Reading an antibody interface, one replacement at a time

The target is the carboxypeptidase-like regulatory domain-containing protein from Filimonas zeae, possibly one domain of it.
Target sequence: MLSGHVTTIYGAPLAGVQVNVVGYNLQTYTDGQGFYLFTNVPAAATKLFFNFIGYYPYEYLLNPFSHIYNLEMEWYTDEEWIFGSKKNNLVN
The binder is an antibody Fv, one heavy and one light variable domain, each numbered sequentially from its own first residue.
Starting binder, heavy then light: VH: QVQLQESGPGLVAPSQSLSITCTVSGFSDDSYFVNWVRQPPGKGLEWLGMIFDDGRTLYNSALKSRLSISKDNSKSQVFLKMNSLHTDDTARYYCARVKKNSLEYWGQGTTLTVSS VL: DIVLTQSPASLSASVGETVTITCRASGNLYNVAAWYQQKQGKSPQLLVYSGTNLADGVPSRFSGSGSGTQYSLKINSLQPEDFGSYYCQHKFMRPITFGGGTKLEIK

A model of the two together, with the target as the first chain:
């Protein structure tokens, strides 16, 4: 099982955030409390990918010793949108 | 059932300003992200910008200097304003609401003609 | 920036045929692609979200597939009501960018 909570950088829950297991056709969405859950995750899975429209996407490396992955997501400011990238762990 | 309806002036002269209203109805929650999309006659879809629940906005960088998006939560309305209109701004203008990280709910659209 | 190249730009097919529309991205989309249908004179409608998930009310003859940089929309057993324009969309790095569209005409 993998689970966690997704919030804004101010701690407010983010509902509807898409969470993908990278390399598999396996995804879920956060609920009204920002909670997501994968009941079955392939043992070979190495990454989760978090995406929400208007927010900077994030790739999380899986650790065999952790089943909980919490994330604070940051929205694009208009300036950051124009310049593209942010300091988060993005695949580029 | 969620509905969005755009209303605007229809015909506008070049160099004038556009204001289009998106009225959102038919749902019980207050949280929504509204996007504006336009489509010139016979052409594809072009994203214009969006407004978040808290009033923050993002704009298409090519149009940013001419665009303003705002909302009035008490009336469930979102406004698109565009200044310095050109004939190339002739298009059908849509508002759409995000769900499932996608534009799930679309209005009927309203046509703007910019004629010199 | 991720550029979407949608192909073909137009397509003619008969009722009952199977067609495939492709969307190629300049970078990995991580299965966050979406597909929209627009019938002539109508608003766009969401068909597929998250690469493969059908939106509510979409017939099972539609399917989305792909990963990484290439995504496809397949329509099995084409019906008269399926003609129109189809657009792919990505949300990676920027909120919204649409592909150029594919016009599907029924012979």
């Amino acid at each position: 099982m993998l689970s966690g909570h997704v919030t804004t950088i101010y701690g407010a829950p983010l509902a509807g955030v898409q969470v993908n297991v990278v390399g598999y056709n396996l995804q879920t969405y956060t609920d009204g409390q920002g909670f997501y859950l994968f009941t079955n995750v392939p043992a070979a899975a190495t990454k989760l990918f978090f995406n929400f429209i208007g927010y900077y996407p994030y790739e999380y490396l899986l650790n065999p010793f952790s089943h909980i992955y919490n994330l604070e997501m940051e929205w694009y400011t208009d300036e950051e949108w124009i310049f593209g990238s942010k300091k988060n762990n993005l695949v580029n | 059932q969620v509905q969005l309806q755009e209303s605007g002036p229809g015909l506008v002269a070049p160099s004038q300003s556009l204001s289009i209203t998106c009225t959102v109805s038919g749902f019980s929650d207050d949280s929504y992200f509204v996007n504006w999309v336009r489509q010139p006659p016979g052409k594809g879809l072009e994203w214009l910008g969006m407004i978040f629940d808290d009033g923050r906005t993002l704009y298409n960088s090519a149009l940013k200097s001419r665009l303003s998006i705002s909302k009035d939560n008490s009336k469930s309305q979102v406004f698109l304003k565009m200044n310095s209109l050109h004939t190339d701004d002739t298009a059908r203008y849509y508002c759409a609401r995000v769900k499932k990280n996608s534009l799930e709910y679309w209005g009927q659209g309203t046509t703007l003609t910019v004629s010199s | 920036d991720i550029v979407l190249t949608q192909s073909p730009a137009s397509l003619s097919a008969s009722v009952g045929e199977t067609v495939t529309i492709t969307c190629r991205a300049s970078g990995n989309l991580y299965n966050v692609a979406a597909w929209y249908q627009q019938k002539q004179g109508k608003s766009p409608q969401l068909l597929v979200y998250s690469g493969t998930n059908l939106a509510d009310g979409v017939p099972s003859r539609f399917s989305g597939s792909g990963s990484g940089t290439q995504y496809s929309l397949k329509i099995n057993s084409l019906q008269p009501e399926d003609f129109g324009s189809y657009y792919c969309q990505h949300k990676f790095m920027r909120p919204i960018t649409f592909g150029g569209g594919t016009k599907l005409e029924i012979k």

The site on the target mixes strands and loops. Its greasy and aromatic part includes Phe49, Phe52, Ile53, Tyr55, Pro57, Trp75 and Tyr76. Polar residues such as Gln18, Asn25, Gln27 and Asn51 lie among them, and Glu59 and Asp78 add negative charge. No affinity has been measured here: the structures and the outcomes alike are computed predictions. Each step alters the best design so far, called the reference.

The first step is light Lys91 to Ala, in light CDR3. The starting model is too uncertain to show what Lys91 touches. Is this variant predicted to bind the target less or more avidly than the reference?

Result: More avidly, by prediction, and it becomes the reference. The backbone of Ala91 hydrogen-bonds to target Asn51, and its side chain rests on Ile53. A small, uncharged residue probably suits this greasy spot better than a long, charged one.

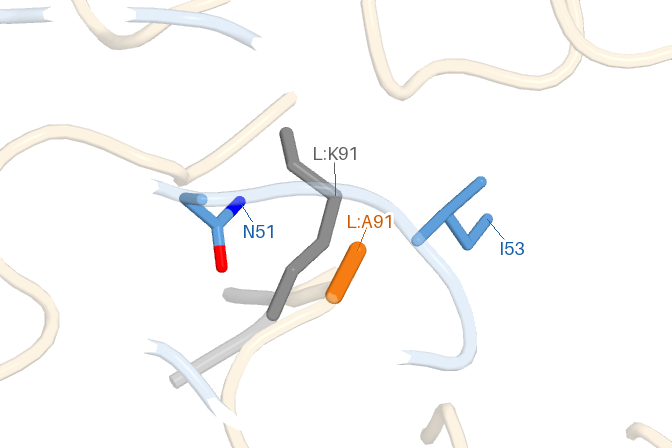
Light Lys91 to Ala near target Asn51 and Ile53, with the old side chain gray, the new one orange and the target blue. Only one of the repeated predictions is pictured each time, with dashes for its possible hydrogen bonds; only those that persist from model to model count as bonds in the text.

The next step joins heavy Arg56 to Gly, light Phe92 to Tyr and light Arg94 to Asn. In the reference, heavy Arg56 (CDR2) lies against target Trp75. Light Phe92 (CDR3) covers Phe49 and Pro57, and both it and Arg94 hydrogen-bond to Tyr76 through their backbones. I'm tempted to drop this variant. Would that mean missing a better binder?

Result: No, drop it; predicted binding falls by a large margin, and the reference stays. The variant gives no dependable model. Glycine has no side chain to cover Trp75, which may be part of the cost, but the three replacements are not separated.

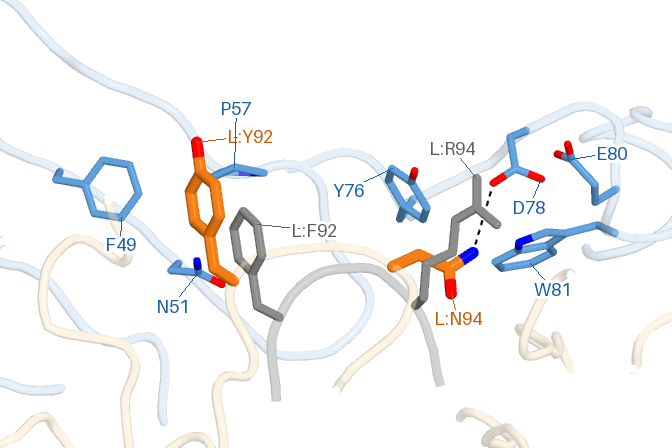
Light Phe92 to Tyr and Arg94 to Asn, near target Phe49, Pro57 and Tyr76.

Now take heavy Phe52 to Glu, heavy Val98 to Phe and heavy Asn101 to Thr. Heavy Phe52 (CDR2) packs against target Gly54, Tyr55 and Trp75, while Val98 (CDR3) meets Ile53. The side chain of Asn101 (CDR3) hydrogen-bonds to Gln18 and to the backbone of Asn51 and Ile53, and it also touches target Phe52. Does this trio compromise predicted binding?

Result: Yes, it is predicted to compromise it plainly, so the reference stays. No reliable contacts can be read for the variant. A charged Glu52 is probably a poor partner for the aromatic surface Phe52 covered, though its share of the loss is unknown.

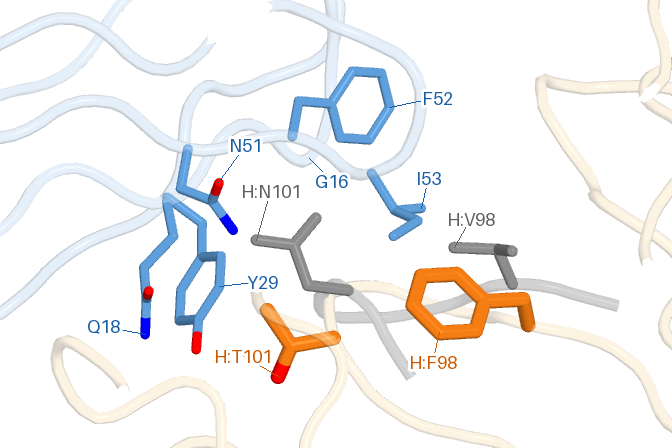
Heavy Asn101 to Thr and Val98 to Phe, near target Gln18, Asn51, Phe52 and Ile53.

This step replaces light Tyr30 with Arg, light Ala91 with Gly and light Phe92 with Pro. Light Tyr30 (CDR1) and Phe92 both pack on target Phe49, and Phe92 also covers Pro57 and bonds to Tyr76 through its backbone. Ala91 holds Asn51 and Ile53 as before. How do you rate the trio: helps, hurts or neutral?

Result: Hurts, according to the prediction, and plainly; the reference stays. The pose is again too uncertain to read. Two aromatic rings that met Phe49 are gone, which may explain some of the loss.

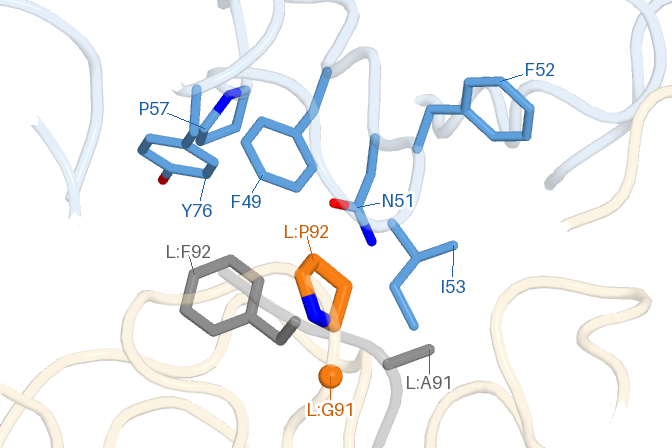
Light Phe92 to Pro and Ala91 to Gly, near target Phe49, Asn51, Ile53 and Tyr76.

Next come light Asn31 to Tyr, light Val32 to Asn and light Phe92 to Tyr. In light CDR1, Asn31 only grazes target Gln18 and Val32 packs on Asn51. Phe92 keeps the contacts already described. How should this variant be ranked against the reference in predicted binding?

Result: Above the reference, by prediction, so it takes over that role. Tyr31 now covers target Tyr24, Asn25 and Gln27. Asn32 hydrogen-bonds to Gln18 and Asn51. Tyr92 still meets Phe49 and Pro57 but loses its backbone bond to Tyr76. Elsewhere, heavy Arg56 gains a hydrogen bond to Tyr55. The broad contact made by Tyr31 is a likely contributor, not a proven one.

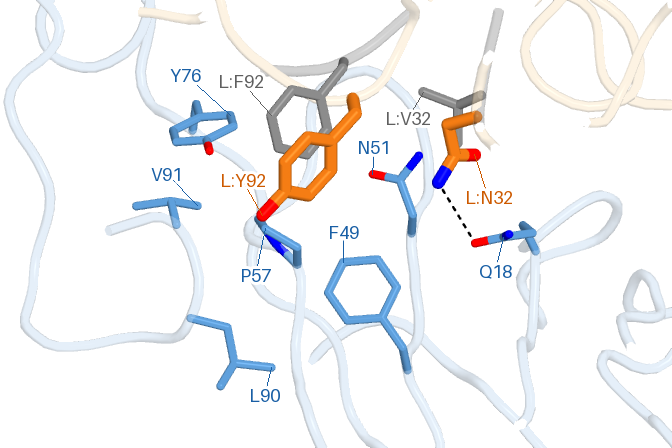
Light Phe92 to Tyr and Val32 to Asn, near target Gln18, Phe49, Asn51 and Pro57.

The following step changes heavy Asn101 to Asp, light Tyr31 to Leu and light Asn32 to Ala. Heavy Asn101 bonds to the backbone of target Asn51 and Ile53 and packs on Ile53. Light Tyr31 and Asn32 make the contacts just described. Is this variant predicted to bind less or more avidly than the reference?

Result: Less avidly, by a large predicted margin; the reference stays. No trustworthy pose emerges. Leucine lacks the aromatic ring that spread over Tyr24, Asn25 and Gln27, which plausibly costs something, but the replacements came together.

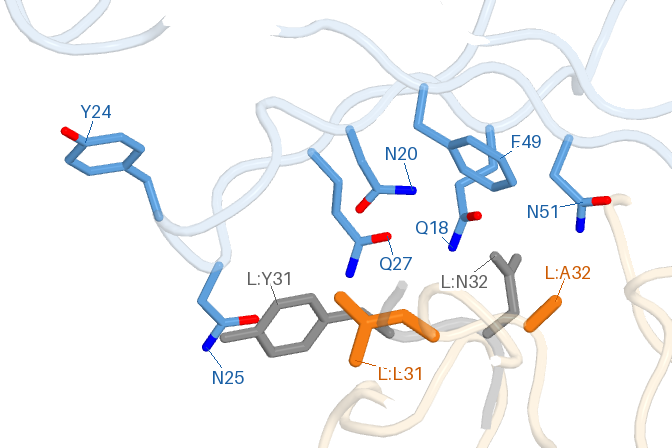
Light Tyr31 to Leu and Asn32 to Ala, near target Gln18, Tyr24, Asn25, Gln27 and Asn51.

Consider heavy Thr57 to Asn, heavy Lys100 to Tyr and light Pro95 to Thr. Heavy Thr57 (CDR2) only brushes target Asp78, Lys100 (CDR3) lies on Tyr29, and light Pro95 (CDR3) has no steady partner. If we left this variant out, would we miss a better binder?

Result: Yes, keep it; it is predicted to bind better and becomes the reference. Tyr100 stays on Tyr29, while Asn57 and light Thr95 make only slight contacts with Trp75 and Ile53. The whole pose shifts: heavy Phe52 regains Trp75, heavy Leu58 reaches Ile53, and light Met93 forms a backbone-to-backbone hydrogen bond with Gly54. Light Asn32 loses both its hydrogen bonds. The shift may matter more than the new side chains themselves.

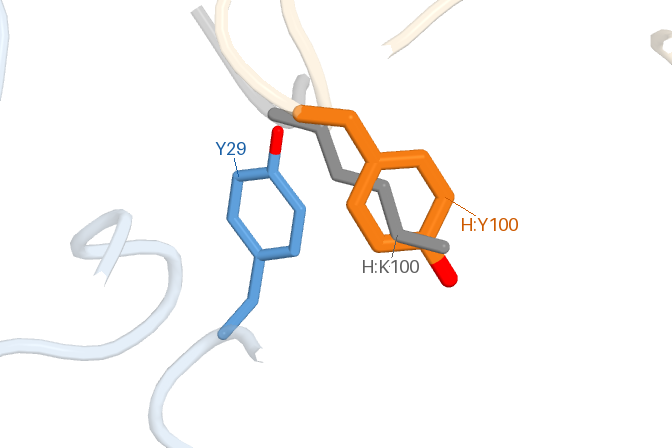
Heavy Lys100 to Tyr beside target Tyr29.

Here the replacements are heavy Arg56 to Tyr, light Asn32 to Val and light Met93 to Ile. Heavy Arg56 hydrogen-bonds to target Tyr55 and packs on Trp75. Light Asn32 touches Gln18, and Met93 bonds to Gly54 while packing on Tyr56, Pro57 and Tyr76. Does the variant compromise predicted binding relative to the reference?

Result: Yes, plainly, by prediction, and the reference stays. Tyr56 bonds to the backbone of Tyr76 instead, leaving Tyr55 and Trp75. Val32 moves onto Asn51, and Ile93 keeps every contact of Met93. Losing arginine's hold on Trp75 is a reasonable suspect.

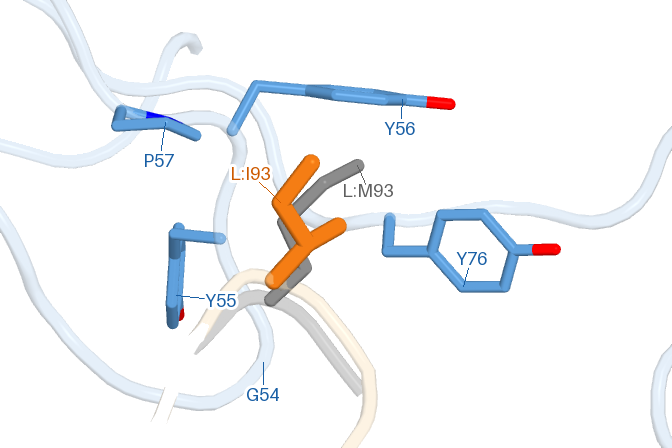
Light Met93 to Ile, near target Gly54, Tyr56, Pro57 and Tyr76.

Try heavy Ser31 to Thr, light Asn32 to His and light Arg94 to Tyr. Heavy Ser31 (CDR1) has no steady contact. Light Asn32 packs on target Gln18, and Arg94 hydrogen-bonds to and packs on Tyr76 while forming a salt bridge with Asp78. Helps, hurts or neutral?

Result: Hurts, in the prediction, and plainly; the reference stays. His32 gains hydrogen bonds to Gln18 and Asn51, but Tyr94 keeps only its packing on Tyr76, and light Tyr30 loses its backbone bond to Gln18. With gains and losses mixed, the contacts do not settle the cause.

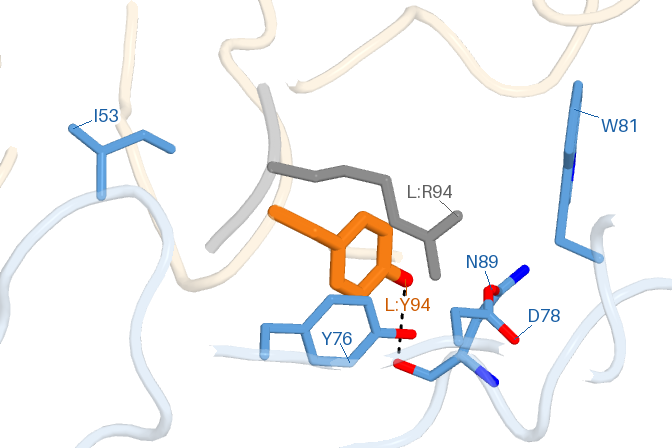
Light Arg94 to Tyr, near target Tyr76 and Asp78.

Another step pairs heavy Ser31 to Gly with light Ala91 to Trp and light Arg94 to Leu. Ser31 is still without a partner, Ala91 bonds to target Asn51 through its backbone, and Arg94 holds Tyr76 and Asp78. Where should this variant rank against the reference in predicted binding?

Result: Far below the reference, which stays. Trp91 packs on Asn51, Phe52 and Ile53, and Leu94 keeps only Tyr76. The pose shifts, and heavy Leu58 loses Ile53. Trp91 touches more of the target, yet its bulk probably demands room that Ala91 did not.

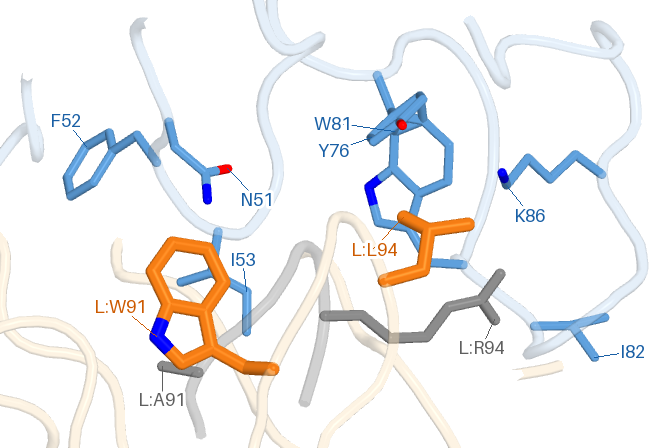
Light Arg94 to Leu and Ala91 to Trp, near target Asn51, Phe52, Ile53 and Tyr76.

Now heavy Asp29 becomes Leu, light Met93 becomes Lys and light Arg94 becomes Asp. Heavy Asp29 (CDR1) has no steady contact; light Met93 and Arg94 make the contacts given earlier. Is the predicted binding less or more avid than the reference's?

Result: More avid, by prediction, and this is the new reference. Lys93 keeps the Gly54 bond and the packing on Pro57 and Tyr76. Asp94 still packs on Tyr76, but its negative charge sits near that of Asp78, and heavy Lys64 loses its salt bridge there. Those charge changes look unfavorable, so the contacts do not explain the gain.

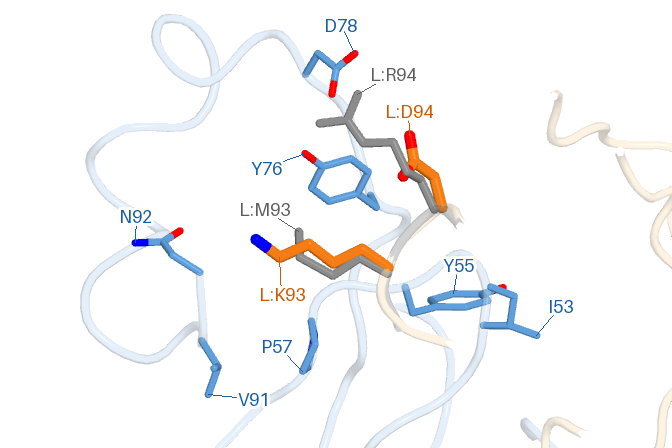
Light Met93 to Lys and Arg94 to Asp, near target Pro57, Tyr76 and Asp78.

What about heavy Phe52 to Tyr, heavy Asn57 to His and light Tyr30 to Trp? Heavy Phe52 packs on target Ile53, Gly54 and Trp75, and Asn57 skims Trp75. Light Tyr30 packs on Val22 and Phe49, bonds to Gln18 through its backbone and reaches Glu59 with a side-chain hydrogen bond. Would dropping this variant lose a better binder?

Result: No, drop it; predicted binding declines by a large margin, and the reference stays. Tyr52 swaps its packing for hydrogen bonds to the backbone of Ile53 and Gly54, and His57 finds no steady partner. Trp30 keeps its other contacts but loses Glu59. Tryptophan lacks tyrosine's hydroxyl, so that lost bond may be part of the cost.

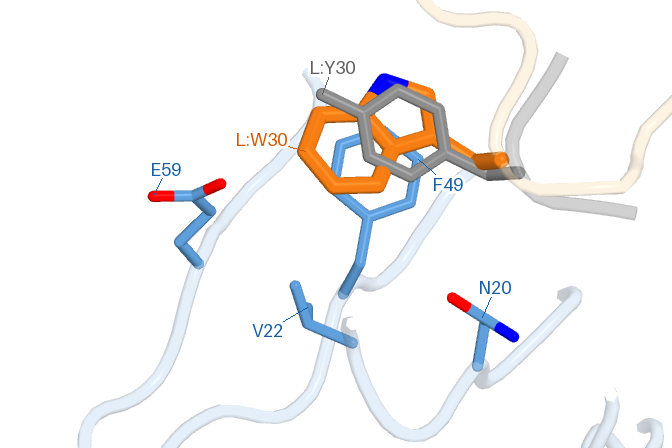
Light Tyr30 to Trp, near target Val22, Phe49 and Glu59.

In heavy CDR3, Val98 becomes Leu, Tyr100 becomes Glu and Ser102 becomes His. Only Tyr100 has a steady contact, with target Tyr29. Does this trio compromise predicted binding?

Result: No, it is a predicted improvement and becomes the reference. Leu98 packs on Ile53, Glu100 meets Gly16 as well as Tyr29, and His102 touches nothing steadily. Heavy Phe52 lets go of Ile53. Leucine's greater length probably helps it reach Ile53, though the three are not isolated.

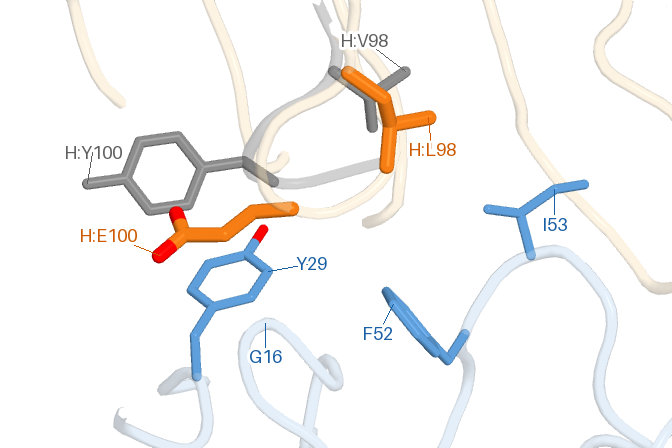
Heavy Tyr100 to Glu and Val98 to Leu, near target Gly16, Tyr29 and Ile53.

This step takes heavy Lys99 to Val and heavy Glu104 to Asp, both in CDR3, with light Asn53 to Thr in CDR2. None of the three has a steady target contact. Helps, hurts or neutral?

Result: Neutral, by prediction; the reference stays. The new residues make no steady contacts either, although heavy Phe52 touches Ile53 again. Residues this detached from the target probably have little influence.

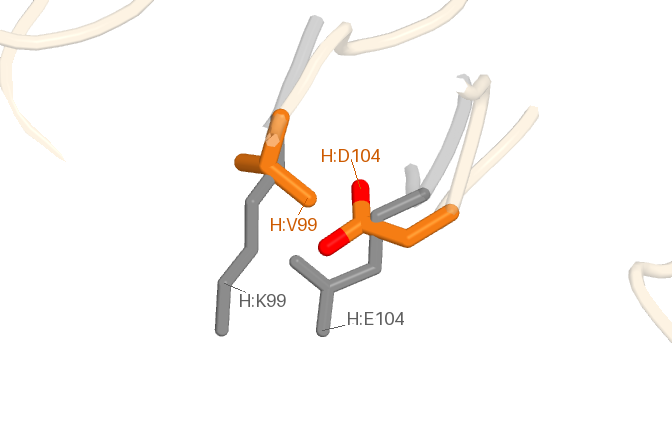
Heavy Lys99 to Val and Glu104 to Asp, with no target residue close enough to be drawn.

Consider heavy Asn57 to Thr, light Thr52 to Ser and light Ile96 to Leu. Heavy Asn57 skims target Trp75, light Thr52 (CDR2) hydrogen-bonds to Asn25, and Ile96 (CDR3) packs on Ile53. How should the variant rank in predicted binding?

Result: Level with the reference, by prediction, so the reference stays. Thr57 still skims Trp75, Ser52 keeps the Asn25 bond, and Leu96 meets Ile53 only lightly. Serine retains threonine's hydroxyl, which fits the small effect.

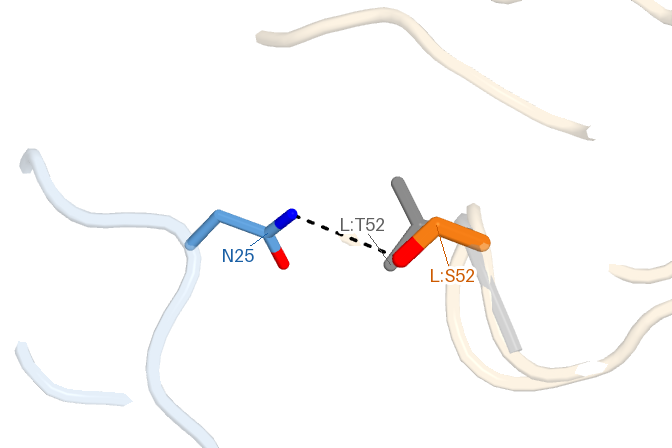
Light Thr52 to Ser beside target Asn25.

The best design overall is the one carrying heavy Leu98, Glu100 and His102. It is predicted to rank far above the start, and its modelled interface is confident.
Final binder, heavy then light: VH: QVQLQESGPGLVAPSQSLSITCTVSGFSLDSYFVNWVRQPPGKGLEWLGMIFDDGRNLYNSALKSRLSISKDNSKSQVFLKMNSLHTDDTARYYCARLKENHLEYWGQGTTLTVSS VL: DIVLTQSPASLSASVGETVTITCRASGNLYYNAAWYQQKQGKSPQLLVYSGTNLADGVPSRFSGSGSGTQYSLKINSLQPEDFGSYYCQHAYKDTITFGGGTKLEIK

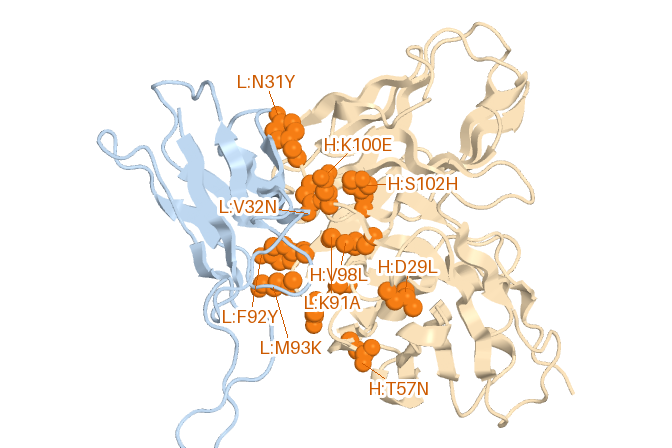
The whole final complex, target pale blue and binder pale orange, with side chains that differ from the start as orange spheres.

What does this target want from a binder? The predictions favor greasy side chains around Ile53 and Trp75: heavy Phe52, Leu58 and Leu98. Heavy Arg56 adds packing on Trp75 and a bond to Tyr55; the variants with Gly or Tyr there fall. Heavy Asn101 suits the exposed backbone of Asn51 and Ile53, and variants with Thr or Asp fare worse.

On the light chain, Tyr30 and Tyr31 combine aromatic surface with polar groups, against Phe49 and Glu59 and against Tyr24, Asn25 and Gln27. Position 91 favors small Ala: Lys is worse when tested alone, and Gly and Trp appear only in losing groups. Asn32 suits the polar patch near Gln18, while a hydroxyl at position 52 serves Asn25.

The predictions advise against charge at heavy 52, bulk at light 91 and loss of the ring at light 30 or 31. Apart from Lys91 to Ala, replacements came in groups, so these remain leads rather than proofs. Asp94 beside target Asp78 is an open question, not a rule to copy.